Q: What chemical problem does this site pose?

A: The target, a radical SAM protein from Pseudomonadota, mixes acidic side chains, lysines and aromatic rings. A binder has to cover the oily patches while giving nearby charges and backbone groups suitable partners. All structures and binding outcomes here are computed, not measured.

Q: The target sequence is: MTDDGVLKALKESGCRWVEIGIETINQDSQNVHKQRVKLAELESTLARVQDAGLPVCSFLVNGFPDQTVDDMKESIDYVCDLIDKELLQTSYLFGLVPYPGSDLYADPKKFGMNLLHHDFRFYHEELPPVYQTEYAKPDDMHKMFLYGVEQLGEAMGRSSTLLDVASVSFTESYGKFWGGSHV

The starting binder, a nanobody, is: QVQLQESGGGLVQAGGSLRLSCAASGTISSIRVAGWYRQAPGKERELVASITRRGGANYADSVKGRFTISRDNAKNTVYLQMNSLKPEDTAVYYCAVISFRSSPYGGYEEYWGQGTQVTVSS

Here is the predicted structure of the unmutated complex.
């Protein structure tokens, strides 16, 4: 794993970092019971880590090929609810980026993605996506990114347990190399 | 860890049909895309069809209109209906699933089945 500004900020935050599986949040209607069980298990796990005295922080990635715009909103809203319940201290939202040198870039159809252009200046998680899927266009995904930044910020501002958790910008980290984990 | 079990392969006459099944078990909470791949003797493995959790499908040009990928999320099973089979469809067919990671570094994991032989005689 390359050491960069993102990794340093995560290590300095003092948080237990978790990945929240989008498929746990975004279930189709045929799996409602299964979704409730998975969400209860996630929340129980978060509570146990909190009981151990460790602040819990997460990453949330949107733009997966099976997400609708409503799914993206649902994932953001759920994470905000976790912050309101004090099951998370904070969450950082990223857009999925098919960086040059990755398999996502080399074979996007394998991943259900259609690359729209190859102007690498726009391959960045805070810019409109360079791809579309069957369910979402770049502008709609970017609107959900902006919605998520606003909503997560507001939820963290409401939290009575929010502490000095370092804010992290992935933009500064991506300018350092090309074709690796973060092109 | 995801475990994949393929079934439904076999020998069939040209013009015939087969239905492949791939049952997934284990920890599947991150699986976003499933697919069928095939590898004929002396050739590289190639994507045949892929399907997202919600049913969005993509097909290789060589099978479009003849093959249909589908999934049953309640059973964690992916299917490949193969119609109008041709001798050139003869291959080992592999099920694969892709699990995206929710992390600042991105990435994905691939899980593969053992493969099932499909042989189409002329």
């Amino acid at each position: 794993m390359t050491d960069d500004g993102v990794l340093k900020a995560l290590k300095e935050s003092g948080c237990r970092w978790v990945e929240i599986g989008i498929e746990t949040i975004n279930q189709d209607s045929q799996n409602v019971h299964k979704q409730r069980v998975k969400l209860a298990e996630l929340e129980s796990t978060l509570a146990r880590v909190q009981d151990a005295g460790l602040p819990v922080c997460s990453f949330l990635v949107n733009g997966f090929p099976d997400q609708t715009v409503d799914d993206m909103k649902e994932s953001i809203d759920y994470v905000c609810d976790l912050i309101d319940k004090e099951l998370l201290q904070t969450s950082y939202l990223f857009g999925l980026v098919p960086y040059p040198g990755s398999d996502l870039y080399a074979d996007p159809k394998k991943f259900g993605m259609n690359l729209l252009h190859h102007d690498f200046r726009f391959y960045h998680e805070e810019l409109p996506p360079v791809y579309q899927t069957e369910y979402a266009k770049p502008d709609d995904m970017h609107k959900m990114f902006l919605y998520g930044v606003e909503q997560l910020g507001e939820a963290m501002g409401r939290s009575s347990t929010l502490l000095d958790v370092a804010s992290v910008s992935f933009t500064e980290s991506y300018g350092k190399f090309w074709g690796g984990s973060h092109v | 860890q995801v475990q994949l079990q393929e079934s439904g392969g076999g020998l069939v006459q040209a013009g015939g049909s087969l239905r492949l099944s791939c049952a997934a078990s284990g920890t599947i909470s991150s699986i976003r895309v499933a697919g069928w791949y095939r590898q004929a003797p002396g050739k590289e493995r190639e994507l045949v069809a892929s399907i997202t959790r919600r049913g969005g499908a993509n097909y290789a040009d060589s099978v479009k209109g003849r093959f249909t990928i589908s999934r049953d999320n309640a059973k964690n099973t992916v299917y490949l209906q193969m119609n109008s089979l041709k001798p050139e469809d003869t291959a080992v067919y592999y099920c694969a699933v892709i699990s995206f990671r929710s992390s600042p570094y991105g990435g994905y994991e691939e899980y593969w089945g053992q493969g099932t032989q499909v042989t189409v005689s002329s």

How are residues identified?

A: Numbering is sequential along each chain, with no antibody scheme. Every replacement is made in the binder, on the best design so far, and is judged against that design.

Q: In T52A/P104L, binder Thr52 in CDR2 starts against target Pro65 and Asp66, and Pro104 in CDR3 against target Val6, Phe59 and Phe94. Does predicted binding go down?

A: Yes, sharply, and no reliable pose emerges. Alanine may leave a gap and leucine may loosen the loop, but their effects cannot be separated.

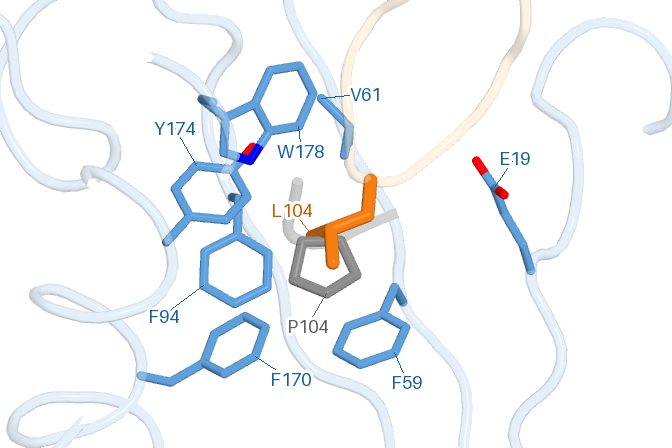
P104L near target Phe59 and Phe94, with the old side chain in gray, the new one in orange and target residues in blue. Each close-up shows one of several predicted models, with close polar atoms joined by dashes; the text follows the consensus of the predictions, so the two can differ.

Q: Take S30V/R53K/G56P/Y105F. Ser30 touches target Glu23, Arg53 pairs with Asp66 and bonds to Asn26's backbone, Gly56's backbone bonds to Tyr135, and Tyr105 grazes the target's N-terminal region. Is predicted binding less or more avid?

A: Less avid, with an uncertain pose. Lysine may not reproduce arginine's hydrogen bonds, and proline may strain CDR2, though any of the four could be responsible.

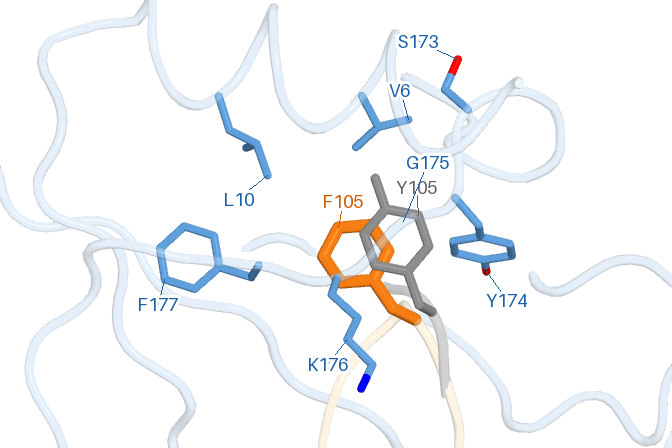
Y105F near target Val6, Leu10 and Tyr174.

Q: Ser102 only brushes target residues including Glu19, Phe59 and Val61, and Tyr105's contacts are similarly light. Briefly: S102R/Y105P and predicted binding?

A: Greatly impaired, with no dependable placement. Arginine may be too bulky here, or a second consecutive proline may distort CDR3.

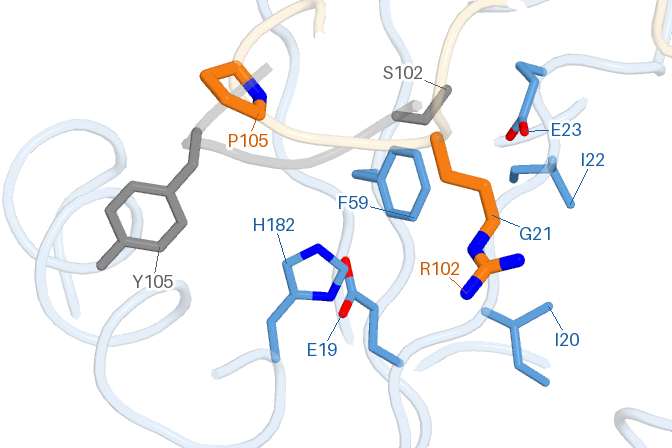
S102R/Y105P with target Glu19, Glu23 and Phe59.

Q: Phe100 in CDR3 rests on target Phe64, Pro65 and Phe111. F100R: keep or toss?

A: Toss; predicted binding is far worse and the pose is unresolved. The likely cost is trading a well-matched ring for a charge in a hydrophobic patch.

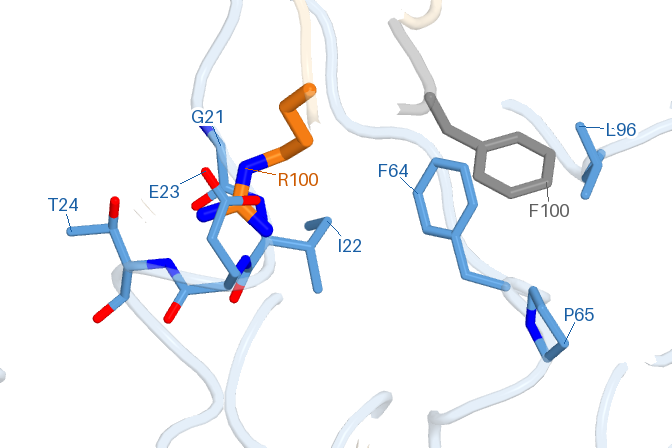
F100R laid onto the earlier design's pose, near target Phe64 and Pro65.

Q: R53E/G56S changes the arginine paired with target Asp66 and the glycine bonded to Tyr135. What is the predicted consequence?

A: Decline, and a steep one, leaving no trustworthy pose. Glutamate probably repels Asp66, although serine's share is unknown.

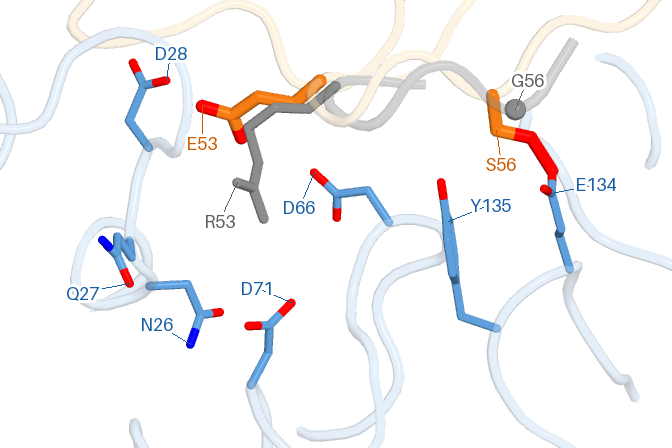
R53E/G56S with target Asn26, Asp66 and Tyr135.

Q: Thr52 lies on target Pro65 and Asp66, while Tyr105 skims Val6 and Leu7. After T52P/Y105E, does predicted binding fall?

A: Yes, a long way, and the binder finds no convincing position. Proline could disrupt CDR2's backbone, or glutamate could be unwelcome beside those nonpolar residues.

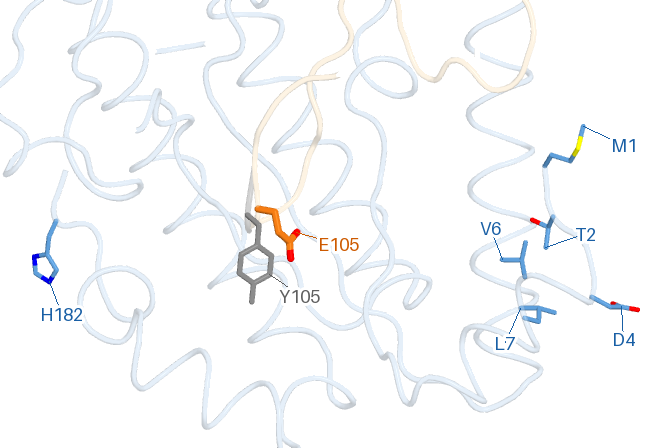
Y105E near target Asp4, Val6 and Leu7.

Q: Ile28 in CDR1 has no lasting target contact, and Phe100 sits on target Phe64, Pro65 and Phe111. Is I28V/F100L expected to bind less or more avidly?

A: Much less avidly, without a reliable pose. Together with F100R, this suggests that position 100 needs a broad ring, though I28V may contribute.

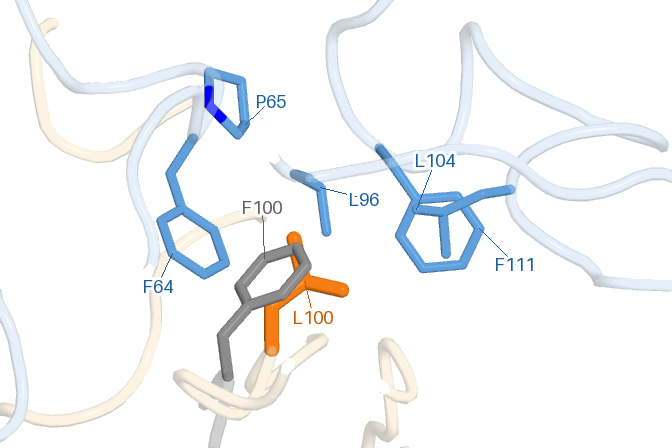
F100L among target Phe64, Pro65 and Phe111.

Q: Ser29 hydrogen-bonds to target Glu23, Val33 touches Phe111, Ser103 touches Glu19, and Tyr105 makes only glancing contact. Briefly: S29N/V33K/S103M/Y105N and modelled binding?

A: Impaired, and the arrangement is uncertain. Lysine against the target's Phe111 is one plausible cause among the four.

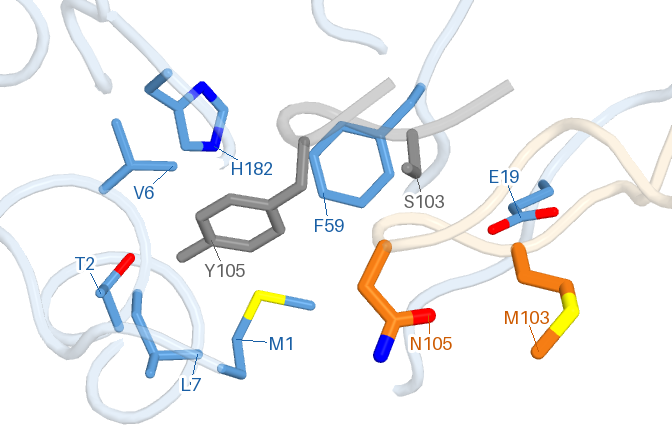
S103M/Y105N laid onto the earlier design's pose, near target Val6, Glu19 and Phe59.

Q: Gly56 bonds to target Tyr135 through its backbone. G56A: keep or toss?

A: Either; predicted binding is about level, so glycine stays. Alanine retains the bond and touches target Glu134 and Tyr135, while binder Arg53 gains a salt bridge to Asp71. A methyl group seems to fit, but the added contacts bring no clear benefit.

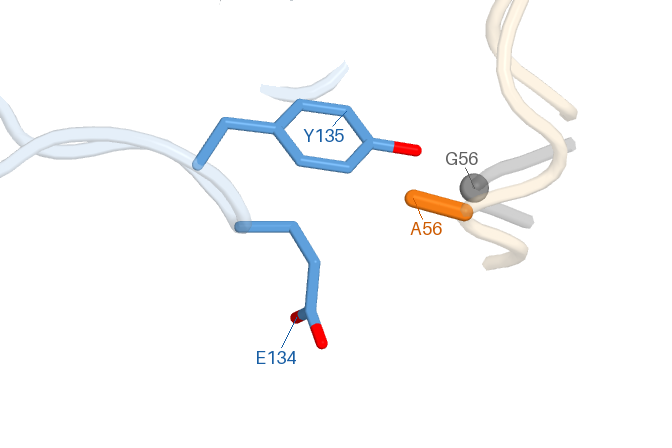
G56A beside target Glu134 and Tyr135.

Q: T52I/P104G alters the threonine on target Pro65 and Asp66 and the proline on Val6, Phe59 and Phe94. A verdict on the predicted effect?

A: Decline, with no settled pose. Glycine gives up proline's rigidity and contact surface, and isoleucine may be too large; either could explain it.

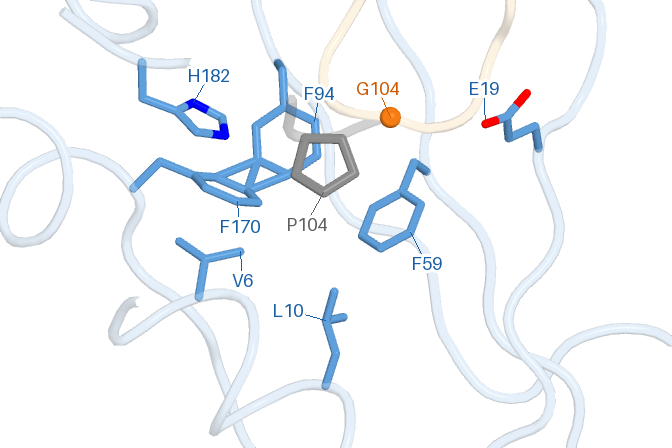
P104G laid onto the earlier design's pose, near target Val6, Phe59 and Phe94.

Q: With T52V alone, at that same contact with target Pro65 and Asp66, does predicted binding go down?

A: No, it goes up, and this becomes the best design so far. Valine keeps both contacts and adds target Tyr135. Exchanging a hydroxyl for a methyl preserves the branched shape and probably suits the neighboring rings. Alanine, proline and isoleucine differ in size or shape, but each came with another replacement.

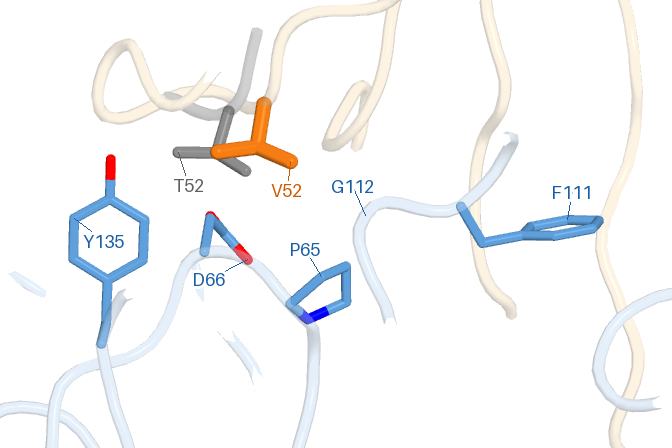
T52V with target Pro65, Asp66 and Tyr135.

Q: Ser50 in CDR2 hydrogen-bonds to the backbone of target Lys109. Is S50F predicted to bind less or more avidly?

A: Far less avidly, and its position is unresolved. Phenylalanine cannot make that side-chain bond and probably crowds the target's backbone.

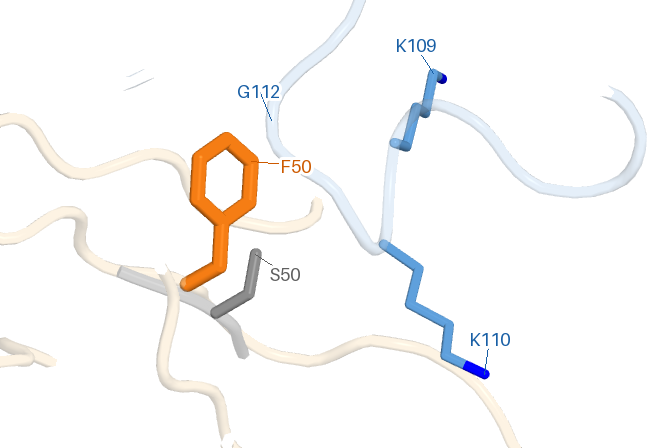
S50F near target Lys109, Lys110 and Gly112.

Q: Val33 in CDR1 leans on target Phe111. Briefly: V33A and predicted binding?

A: Severely impaired, with no credible pose. Alanine may be too small to reach the ring or to support neighboring binder loops.

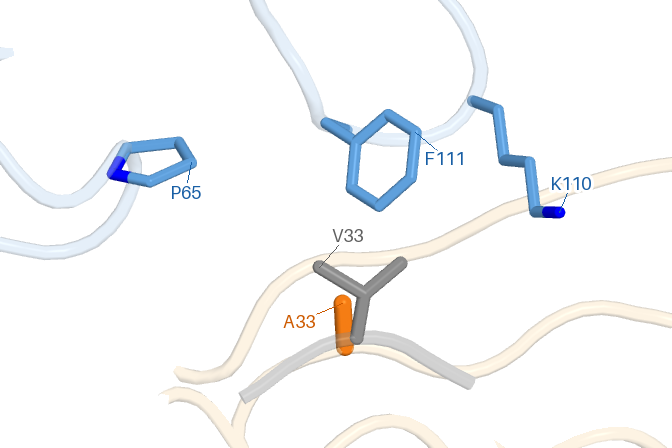
V33A near target Pro65, Lys110 and Phe111.

Q: In CDR3, Arg101 forms a salt bridge with target Glu19, and Gly107 grazes Trp178. R101Y/G107D: keep or toss?

A: Keep; predicted binding improves, so both carry forward. Tyr101 only brushes target Phe64, and Asp107 has no stable contact, but the pose shifts. Binder Pro104 gains a backbone-to-backbone hydrogen bond with target Val97, and Tyr105 settles on Tyr99. The salt bridge goes, as do contacts from binder Arg32, Phe100 and Ser103 to target Ile22, Leu104 and Glu19, respectively. The benefit probably comes from reseating the loop, and neither replacement can claim it alone.

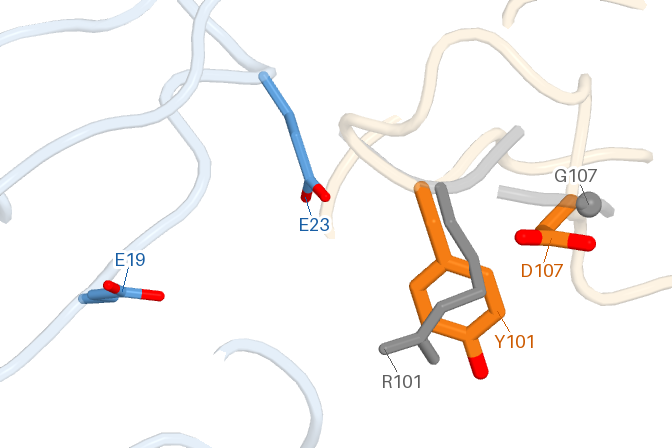
R101Y/G107D with target Glu19 and Glu23.

Q: Ser30 now skims target Glu23, Ala34 has no steady contact, Ser102 lies on Gly21 and Phe59, and Tyr105 on Tyr99. What is predicted for S30N/A34M/S102N/Y105N?

A: Improvement, and all four are retained. Asn30 hydrogen-bonds to target Glu23. Asn102 keeps serine's contacts and bonds to the backbone of Phe59 and Val61. Asn105 still touches Tyr99, while Met34 has no lasting target partner. The amides' new hydrogen bonds plausibly help, but none is tested alone.

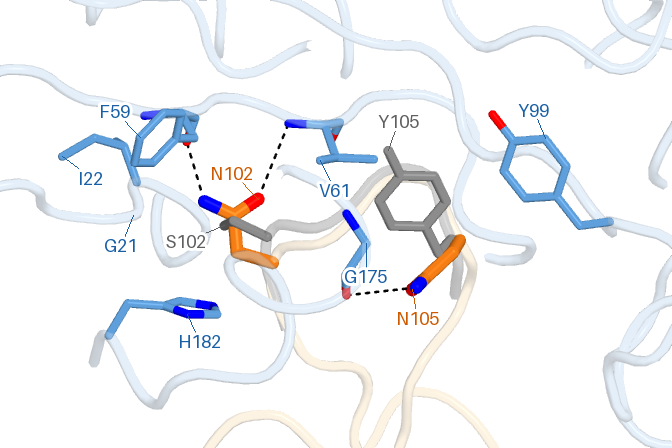
S102N/Y105N with target Gly21, Phe59, Val61 and Tyr99.

Q: Pro104 now touches target Phe94 and Glu125 and bonds to Val97's backbone. After P104Q, does predicted binding drop?

A: Yes, it drops. Glutamine keeps the Phe94 contact and backbone bond but loses Glu125, while binder Val33 picks up contact with Phe111. Proline may hold the loop in shape, which would also fit the leucine and glycine variants.

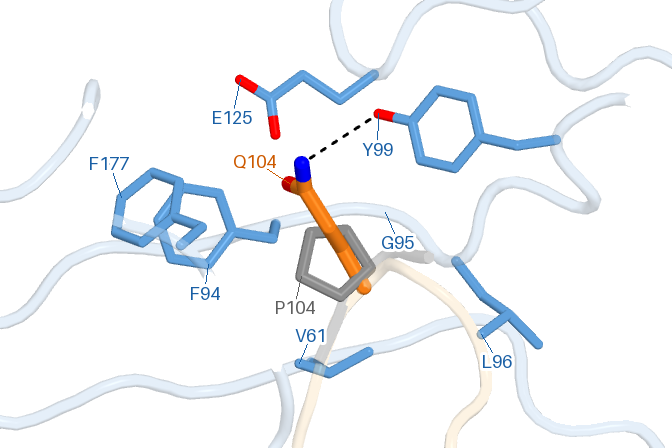
P104Q near target Phe94, Tyr99 and Glu125.

Q: Tyr59 in CDR2 bonds through its backbone to target Lys109. Is Y59I expected to bind less or more avidly?

A: About equally, so tyrosine stays. Ile59 has no steady target contact, but binder Val33 gains Phe111, and binder Lys64 no longer sits near the like charge of Lys109. These changes may offset one another.

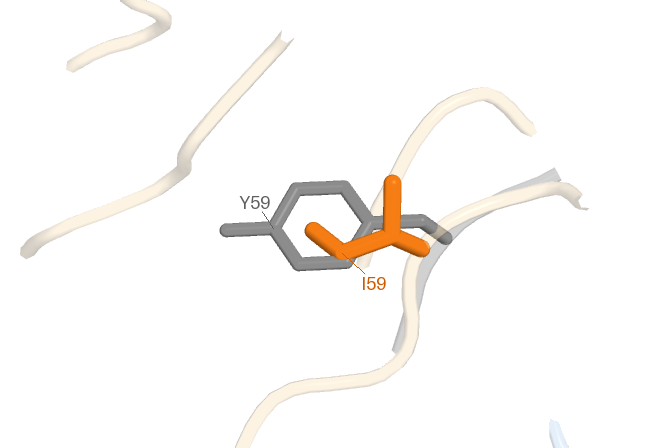
Y59I, with no target residue close enough to be drawn.

Q: Val52 touches target Pro65, Asp66 and Tyr135; Asn58 touches Lys109; Asn102 bonds to the backbone of Phe59 and Val61; and Asn105 touches Tyr99. Briefly: V52T/N58Y/N102R/N105Y and predicted binding?

A: Heavily impaired. Thr52 hydrogen-bonds to target Tyr135 but leaves Asp66, Tyr58 stays on Lys109, and Tyr105 moves to His182. Arg102 trades asparagine's bonds for salt bridges to Glu19 and Glu23 and a backbone bond to Tyr174. Binder Arg53 gains Gln27 and Asp28, and Val33 gains Phe111, but Tyr37, Ser50 and Tyr59 lose contacts with target Lys109 and Lys110. The new charge pairs apparently cannot offset those losses and the reversal of T52V, though the blame cannot be divided.

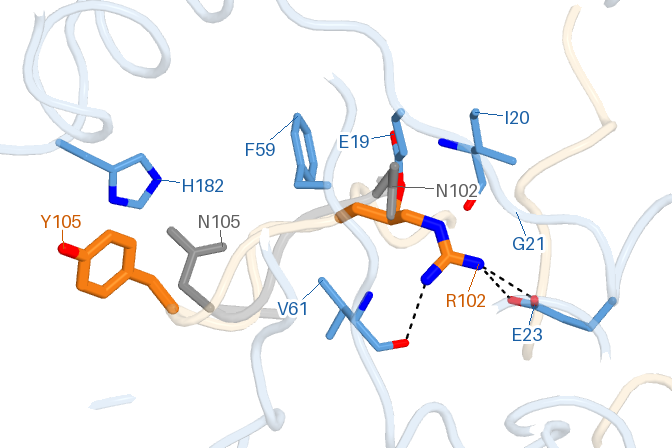
N102R/N105Y with target Glu19, Glu23, Phe59 and His182.

Q: Which design is best overall?

A: The one carrying S30N/A34M/T52V/R101Y/S102N/Y105N/G107D, with a confidently modelled interface and predicted binding far better than the start: QVQLQESGGGLVQAGGSLRLSCAASGTISNIRVMGWYRQAPGKERELVASIVRRGGANYADSVKGRFTISRDNAKNTVYLQMNSLKPEDTAVYYCAVISFYNSPNGDYEEYWGQGTQVTVSS

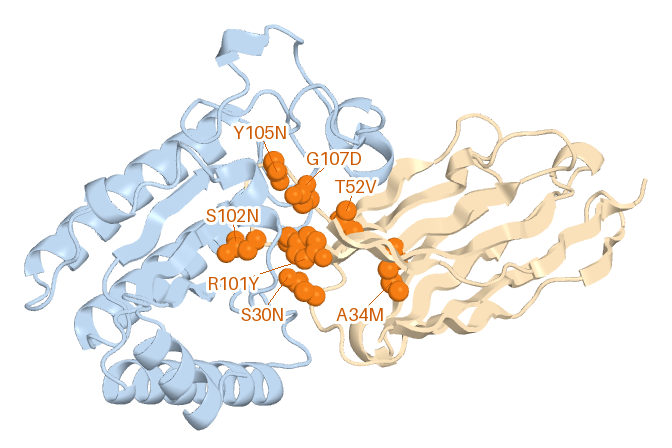
The final complex, with the target pale blue, the binder pale orange and side chains that differ from the start as orange spheres.

Q: What does this target want from a binder?

A: The predictions favor an aromatic ring at binder position 100, against target Phe64, Pro65 and Phe111, and compact, branched valines at 33 and 52. They favor proline at 104 beside target Phe94, and a small hydrogen-bonding residue at 50 by Lys109's backbone.

In the best model, binder Arg32, Arg53 and Arg54 meet target Asp66 and Asp71, Tyr108 bonds to Asp103, and Glu110 pairs with Lys110, though none is tested singly. Asparagines at 30 and 102 supply hydrogen bonds, and the R101Y/G107D pair appears to seat CDR3 better.

The predictions argue against charge at 100, bulk at 50, shrinking 33 and replacing Pro104. Less certainly, they discourage an acid at 53 and arginine at 102. Extra salt bridges do not by themselves improve predicted binding.